Designing a minibinder for a nickel superoxide dismutase maturation protease

A tryptophan near the end of the chain is the most distinctive residue in a site rich in strands, hydrophobic side chains and arginines. It belongs to the target, the nickel-type superoxide dismutase maturation protease from Pseudomonadota.

Target sequence: MLRIFRVQGDSMKPLLDDGDFVLALVIARRARVNRLLVVQHPEYGVIVKRVIGVNADGSCWLGSENASGVDTLKMGQISQEQVLGRVLWRIRR

Starting binder, 85 residues: DAKATFIIDFFDENFNFKDLEKKNSPDIKRIIRFFRYISGGKPSKIGKKLLKKFFKKMDEDEKKKFKKYLRENKKYHLLKVVEDD

Folding the sequences together gives this model.
Amino acid sequence: MLRIFRVQGDSMKPLLDDGDFVLALVIARRARVNRLLVVQHPEYGVIVKRVIGVNADGSCWLGSENASGVDTLKMGQISQEQVLGRVLWRIRR
Amino acid sequence: DAKATFIIDFFDENFNFKDLEKKNSPDIKRIIRFFRYISGGKPSKIGKKLLKKFFKKMDEDEKKKFKKYLRENKKYHLLKVVEDD
């Protein structure tokens, strides 16, 4: 139901730093612009990103917080089935 | 890239605090107390406050699913806390 994930990498700075944790609501699969989602990506694995766009069918587009992250087009469209949860609380180090 | 590694499921009794304890921050201490509250069912002022905070951040559909989960897993003391607002 509620899970903690450890963040690795710099693509979400300054919002999330390497080594930060997030508390995620696991049953939350609905995307809304500006929500932070933990997603299972077939190419990039389990990642945390911000929703920057939502389609009528509930799928979404993700963005990084800076240029060091994978760009939106390379991540592709994210379906609700790929969403592991949405972040409720950022646990800062 | 911003990869996320699963650490703890708060409603699964199998867990490891080791990575959380490496950082001694106020937020880490609060999350550990929250975990002990929801896992052990012991009264906790901080645990209740955090549970209410997280519940407030949920939308209506999420609140319904969360309450259903608590009921199905017989977490009635937690259910009472979120229903009392």
């Amino acid at each position: 139901m509620l899970r903690i994930f450890r963040v690795q990498g710099d693509s979400m700075k300054p919002l999330l730093d390497d080594g930060d944790f997030v508390l995620a609501l696991v049953i939350a699969r609905r995307a809304r612009v500006n929500r932070l989602l933990v997603v299972q990506h077939p190419e990039y694995g389990v990642i945390v990103k911000r929703v920057i766009g939502v389609n009528a069918d509930g799928s979404c587009w993700l963005g990084s917080e800076n240029a060091s992250g994978v760009d939106t087009l390379k991540m592709g469209q994210i379906s609700q089935e790929q969403v592991l949860g949405r972040v409720l609380w950022r646990i800062r180090r | 890239d911003a990869k996320a590694t699963f650490i703890i499921d708060f409603f699964d009794e199998n867990f490891n605090f080791k990575d959380l304890e490496k950082k001694n921050s106020p937020d880490i201490k609060r999350i550990i107390r929250f975990f002990r509250y929801i896992s052990g069912g012991k009264p906790s002022k901080i645990g209740k406050k955090l549970l209410k905070k997280f519940f407030k951040k949920m939308d209506e559909d999420e609140k319904k699913k969360f309450k259903k989960y608590l009921r199905e897993n017989k977490k009635y003391h937690l259910l009472k806390v979120v229903e009392d607002d």

All structures and binding effects here are computed, not measured, and may be mistaken.

The binder's first strand pairs with the target's backbone, while its helices cover the target's Trp89 and nearby residues. Mutations are always in the binder. Each variant is compared with the working design, the best so far, which at first is the starting binder.

How do Thr5 to Tyr, Asp61 to Glu and Tyr69 to Phe alter the interaction? Thr5 pairs backbones with target Arg6, Asp61 has no steady partner, and Tyr69 rests on target Met1. The predicted interaction is about the same, so the starting binder stays. Tyr5 adds a hydrogen bond and packing with target Gln8, Glu61 forms a salt bridge with target Arg30, and Phe69 still meets Met1. Extra contacts need not add up to a gain.

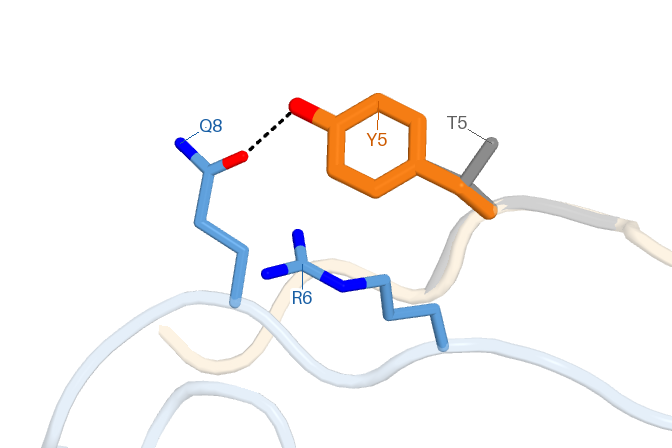
Thr5 to Tyr beside target Arg6 and Gln8, with the old side chain gray, the new one orange and target residues blue. Here and below, any dashes link polar atoms that lie close in one sampled model; some don't hold up in repeat predictions, and the text doesn't count them.

Is a variant with Thr5 to Tyr and Phe10 to Val worse at binding? Besides Thr5's backbone pairing, this involves Phe10, which lies against target Leu2, Ile4 and Leu23. No, it is predicted to be better, and becomes the working design. Tyr5 again reaches Gln8, Val10 touches only Leu2, and binder Asp27 gains contacts with target Ile91 and Arg92. The smaller side chain may let the binder settle differently, though Val10 is not tested alone.

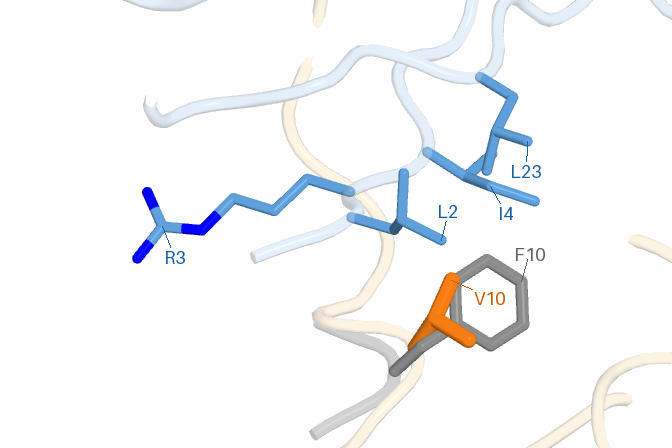
Phe10 to Val with target Leu2, Arg3, Ile4 and Leu23.

How do Tyr5 to Val and Val10 to Ala affect recognition? The old side chains touch target Gln8 and Leu2, respectively. Modelled recognition is essentially unchanged, and neither mutation is kept. The hydrogen bond to Gln8 disappears, but both positions retain their packing and backbone pairing, which suggests that neither needs bulk.

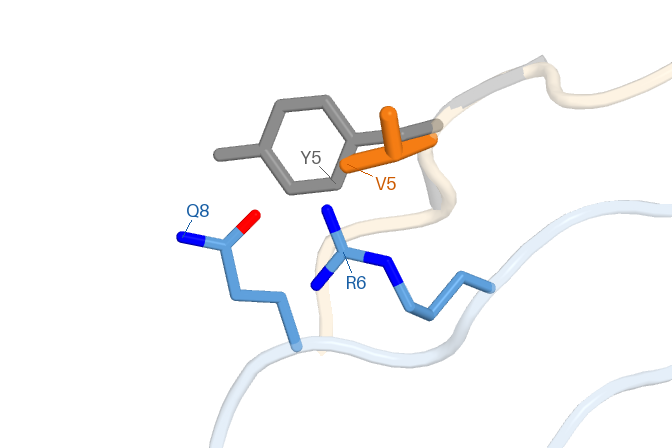
Tyr5 to Val with target Arg6 and Gln8.

Are Lys3 to Ile and Asp59 to Glu an upgrade or a downgrade? Lys3 pairs backbones with target Gln8, and Asp59 forms salt bridges with target Arg30 and Arg35. They are a predicted downgrade and are dropped. Ile3 keeps the pairing, Glu59 trades Arg30 for target Arg32, and binder Asp27 loses its recent contacts. Either mutation could be responsible.

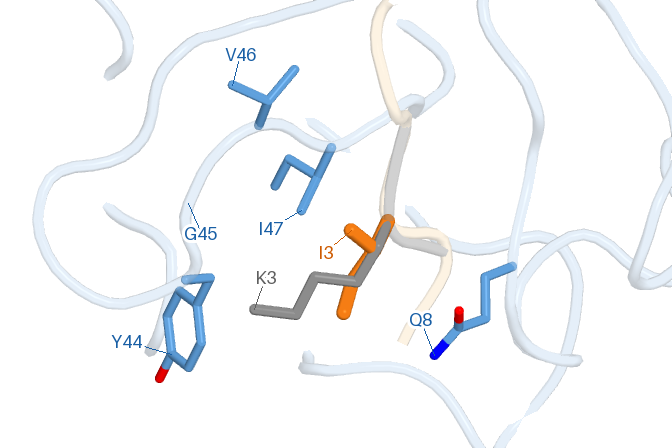
Lys3 to Ile near target Gln8, Tyr44 and Val46.

If the budget covers only improvements, does Lys3 to Ala with Leu20 to Val qualify? Lys3 pairs with target Gln8, and Leu20 leans on target Phe21. It doesn't, as predicted binding goes down. Ala3 keeps the backbone bond, but Val20 hardly reaches Phe21, and binder Ala2 and Ala4 lose packing. Shortening position 20 may loosen a hydrophobic contact, although losing the lysine could also matter.

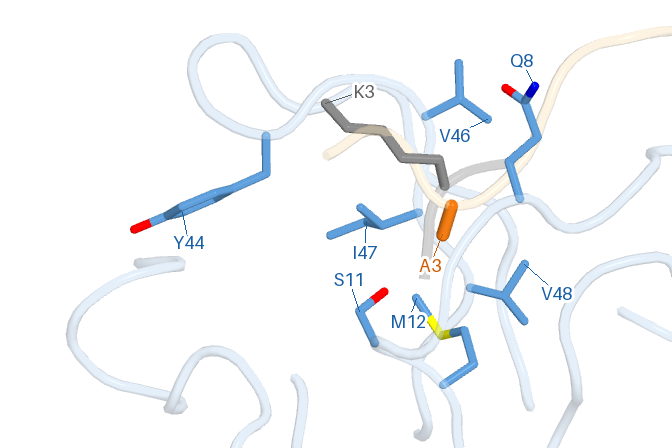
Lys3 to Ala near target Gln8, Tyr44 and Val46.

Is binding preserved, improved or reduced after Tyr5 to Thr and Ile8 to Phe? Tyr5 touches target Gln8, while Ile8 pairs with and packs against target Ile4. Computed binding is preserved, and the working design stands. Thr5 gives up Gln8, and Phe8 does what isoleucine did. This hints that the earlier gain owes little to Tyr5.

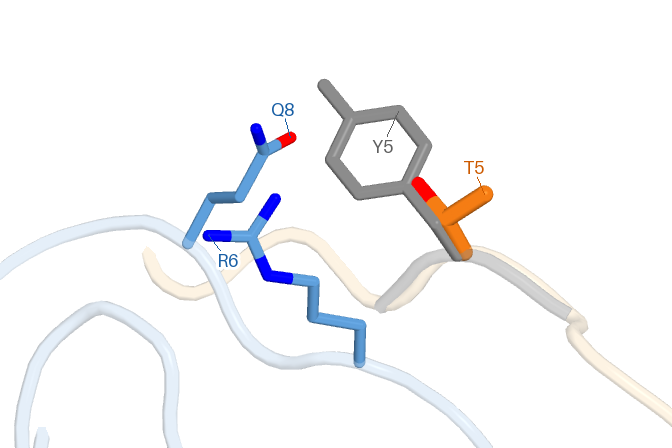
Tyr5 to Thr with target Arg6 and Gln8.

What do Tyr5 to Lys, Asp9 to Gly and Val10 to Lys do to the interaction? These positions engage target Arg6 and Gln8, Arg3 through a salt bridge, and Leu2, respectively. The predicted interaction is diminished, and the variant is discarded. The binder shifts, with Gly9 now pairing with Arg6, Lys5 lacking a steady partner and Lys10 only grazing target Phe5. Removing an acid and adding two positive charges near arginines, along with a flexible glycine, plausibly upsets the strand's alignment.

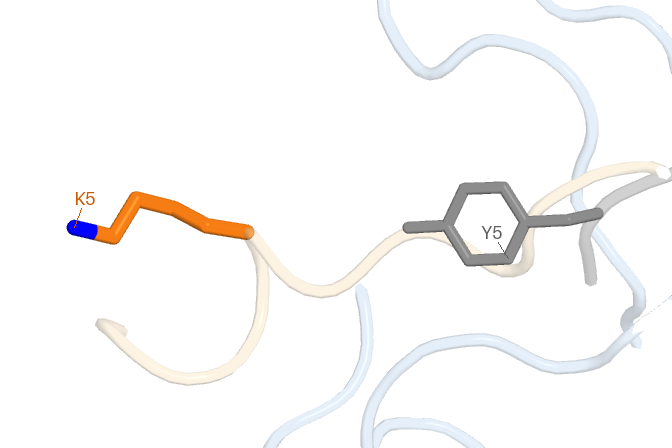
Tyr5 to Lys, with the earlier binder overlaid on the variant's pose and no target residue near enough to draw.

Does the binder fare worse with Leu20 to Arg and Tyr69 to Glu? The old residues rest on target Phe21 and Met1, respectively. Yes, predicted binding is worse, so both are left behind. Arg20 finds no lasting contact, while Glu69 touches Met1 and target Ile27. Both mutations bring charge to hydrophobic surfaces, so either could be costly.

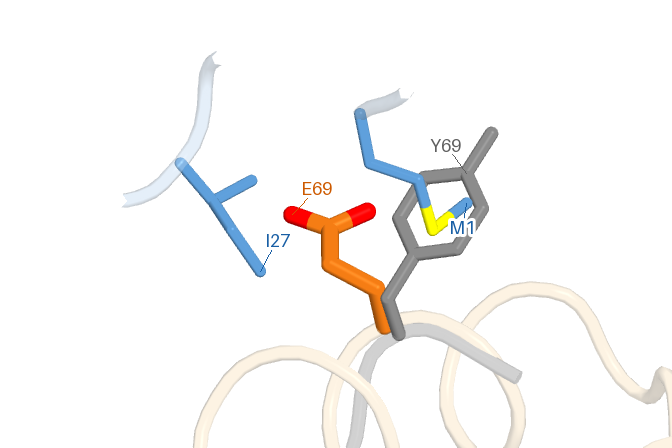
Tyr69 to Glu with target Met1 and Ile27.

How does recognition respond to Asn24 to Ser, Phe35 to Ile and Lys65 to Glu? Asn24 has no steady partner, Phe35 touches target Ile4, and Lys65 touches target Ile27. Predicted recognition improves, and all three enter the working design. Their partners stay the same, but binder Val10 gains target Ile4, Ile31 gains target Leu23, and Asp61 bridges to target Arg30. Closer packing or a charge better suited to the arginines could explain it, and no single mutation can be credited.

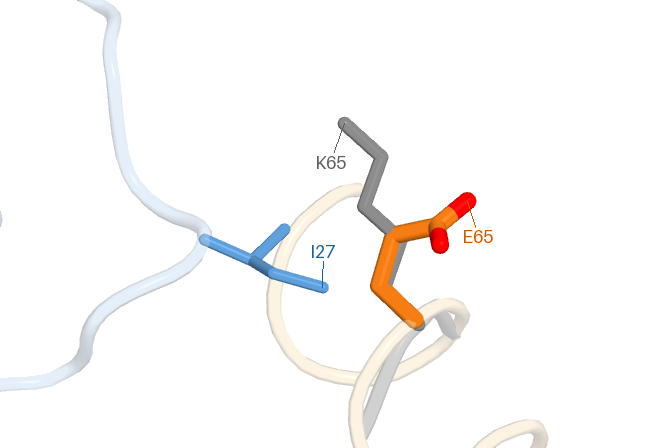
Lys65 to Glu with target Ile27.

Would Ala4 to Gly with Tyr69 to Glu be a step up or down? Ala4 packs against target Phe5 and pairs with target Val46, while Tyr69 covers target Met1. It is a step down in the model and is not adopted. Gly4 only brushes target Arg6 and Gln8, and neighbouring backbone bonds are lost. Glycine may destabilise the strand, but Glu69, again touching Met1 and Ile27, has now appeared in two weaker variants.

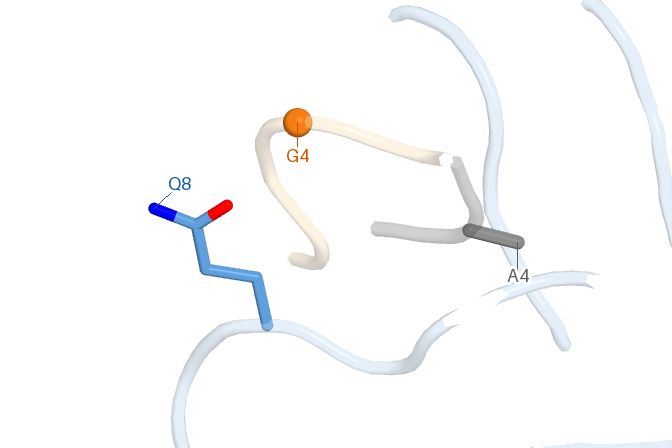
Ala4 to Gly near target Gln8, with the earlier binder overlaid on the variant's pose.

Do Asp1 to Ser, Phe6 to Tyr and Ile31 to Thr earn a place on that tight budget? Asp1 bonds to target Ser11, Lys49 and Val70, Phe6 touches target Arg3 and Phe5, and Ile31 touches target Ile4, Leu23, Trp89 and Ile91. They don't, since predicted binding is flat. Ser1 loses the Lys49 salt bridge, Tyr6 keeps its partners, and Thr31 retains only Trp89 and Ile91. These losses seem tolerable, or are offset by new packing elsewhere.

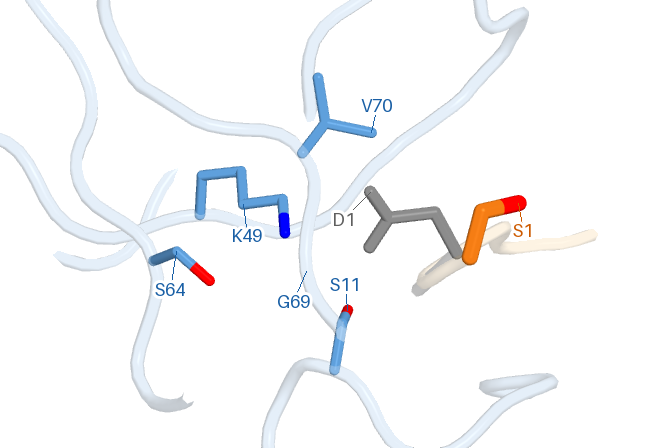
Asp1 to Ser near target Ser11, Lys49 and Val70.

Does binding hold, rise or fall with Ile28 to Asp and Met58 to His? Ile28 sits against target Phe21 and Ile91, and Met58 against target Leu25. Predicted binding falls sharply, and the variant is rejected. Asp28 hydrogen bonds to the backbone of target Arg92, and His58 to target Arg86, while binder Leu20 leaves Phe21. The new polar bonds probably cannot repay the hydrophobic packing lost at both positions.

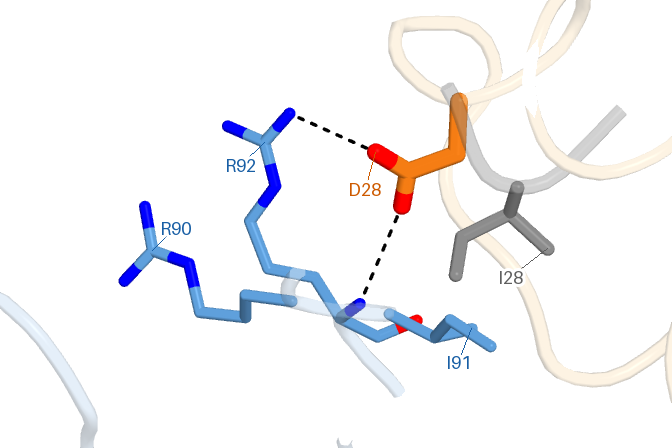
Ile28 to Asp near target Arg90, Ile91 and Arg92, with the earlier binder overlaid on the variant's pose.

How do Asp1 to Glu and Lys23 to Tyr change the interaction? Asp1 holds target Ser11, Lys49 and Val70, and Lys23 lies against target Phe21 and Arg93. The predicted interaction is enhanced, making this the working design. Glu1 keeps those bonds, Tyr23 keeps both partners, and binder Ile28 now also meets Arg93. An aromatic ring may suit Phe21 while removing a positive charge beside Arg93, though Glu1 could contribute too.

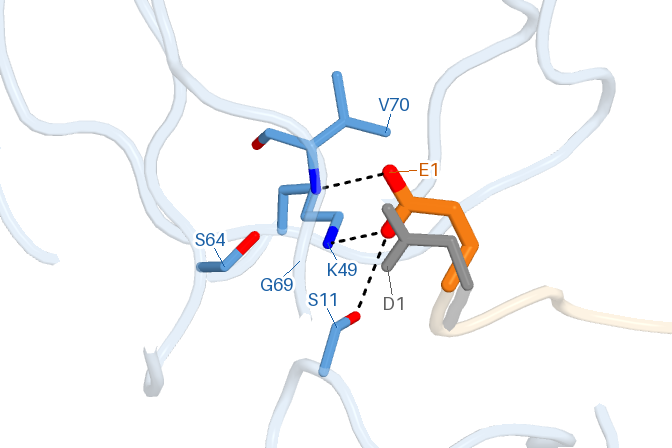
Asp1 to Glu with target Ser11, Lys49 and Val70.

Is a variant with Ile7 to Leu, Leu20 to Ala and Phe66 to Leu a poorer binder? Ile7 packs against target Ile4, Phe5, Arg6 and Phe21, Leu20 against Phe21, and Phe66 against target Met1 and Leu2. Yes, it is predicted to be poorer and is set aside. Leu7 packs only against Arg6 and Phe21, Ala20 scarcely reaches Phe21, and Leu66 loses Leu2. Thinner hydrophobic coverage is a likely cause, and this is the third weaker variant lacking Leu20.

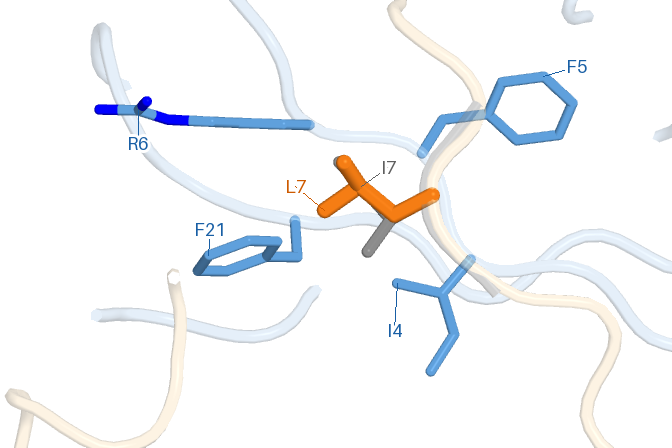
Ile7 to Leu with target Ile4, Phe5, Arg6 and Phe21.

What happens to recognition when Ile7 to Leu comes with Asp84 to Asn? Ile7 has the same four partners, and Asp84 has no steady one. Modelled recognition hardly changes, so the working design remains. Leu7 packs against target Ile4 and Phe21, and Asn84 stays out of contact. Leucine thus looks acceptable here, pointing to positions 20 or 66 for the previous loss.

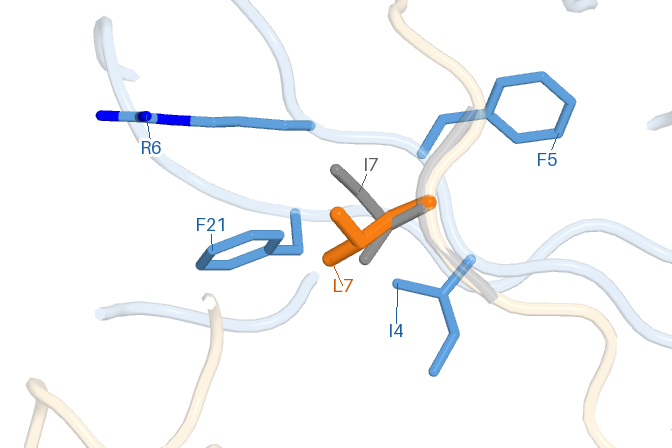
Ile7 to Leu beside target Ile4, Phe5, Arg6 and Phe21.

Are Ala4 to Pro, Leu50 to Val and Glu62 to Pro an upgrade or a downgrade? Ala4 pairs with target Val46, Leu50 has no steady partner, and Glu62 touches target Leu25 and bridges to target Arg35 and Arg86. They are a large predicted downgrade and are abandoned. No reliable pose emerges, so contacts cannot explain the result. Proline lacks a backbone hydrogen to donate, and could disrupt both the strand at position 4 and the helix at 62.

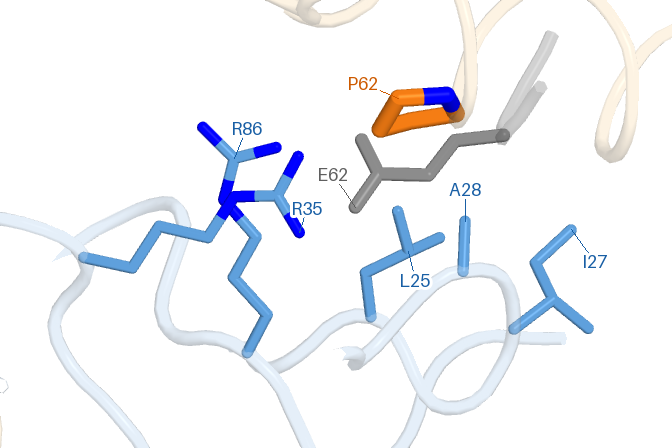
Glu62 to Pro near target Leu25, Arg35 and Arg86.

If only gains are worth paying for, do Asp19 to Trp, Tyr23 to Leu and Phe66 to Val qualify? Asp19 grazes target Phe21, Tyr23 touches Phe21 and target Arg93, and Phe66 covers target Met1 and Leu2. They don't, because computed binding stays level. Trp19 and Leu23 both pack against Phe21, while Val66 keeps only Met1. Gains and losses may cancel, or the rings at 23 and 66 may be dispensable.

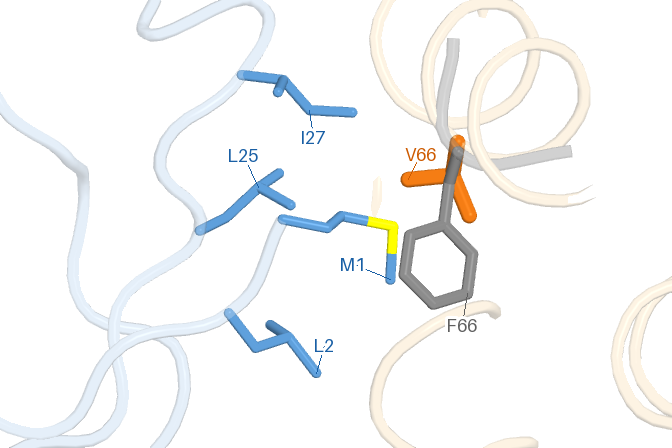
Phe66 to Val near target Met1, Leu2, Leu25 and Ile27.

Is binding preserved, improved or reduced by Ile31 to Leu and Tyr69 to Phe? Ile31 touches target Ile4, Trp89 and Ile91, and Tyr69 touches target Met1. Predicted binding is preserved, and neither is carried forward. Both replacements keep the same partners, as might be expected from such similar side chains.

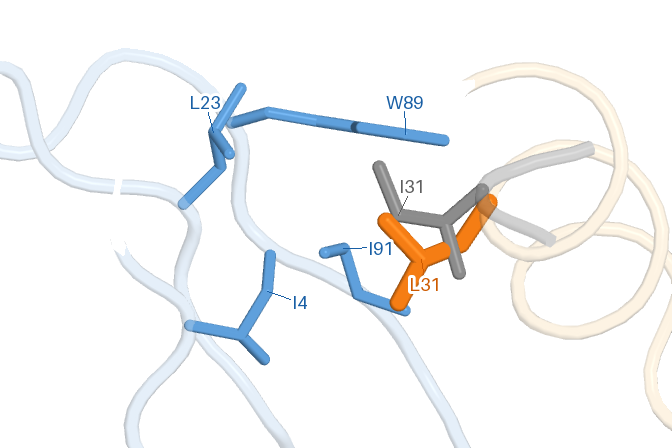
Ile31 to Leu with target Ile4, Leu23, Trp89 and Ile91.

The best design overall carries Asp1 to Glu, Thr5 to Tyr, Phe10 to Val, Lys23 to Tyr, Asn24 to Ser, Phe35 to Ile and Lys65 to Glu. It is predicted to bind far better than the starting binder, with a confidently modelled interface.

Final sequence: EAKAYFIIDVFDENFNFKDLEKYSSPDIKRIIRFIRYISGGKPSKIGKKLLKKFFKKMDEDEKKEFKKYLRENKKYHLLKVVEDD

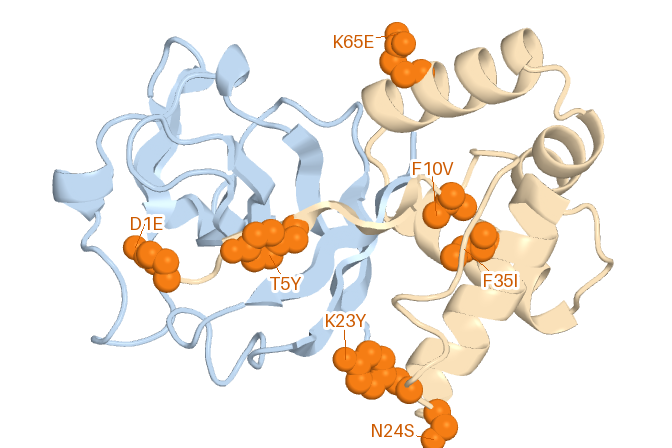
The final complex, with the target pale blue, the binder pale orange and side chains that differ from the start as orange spheres.

So what does this target want? The predictions favor an intact backbone pairing along binder positions 2 to 10, with alanine at 4, lysine at 3, and some freedom of side chain at 5, 7 and 8. A small hydrophobic residue suffices at 10. They favor hydrophobic cover from binder Leu20 and Ile28 over target Phe21 and Ile91, an aliphatic residue at 31 against target Trp89, and Met58 on target Leu25. Tyrosine or leucine fits at 23, and an aromatic ring at 69. Binder acids at 9, 59, 61 and 62 complement target Arg3, Arg35, Arg30 and Arg86.

Since every variant combines mutations, these preferences are inferences. The predictions argue against glycine or proline in the pairing strand, proline in the helix at 62, shortening Leu20, and placing charged or polar side chains at 20, 28, 58 or 69.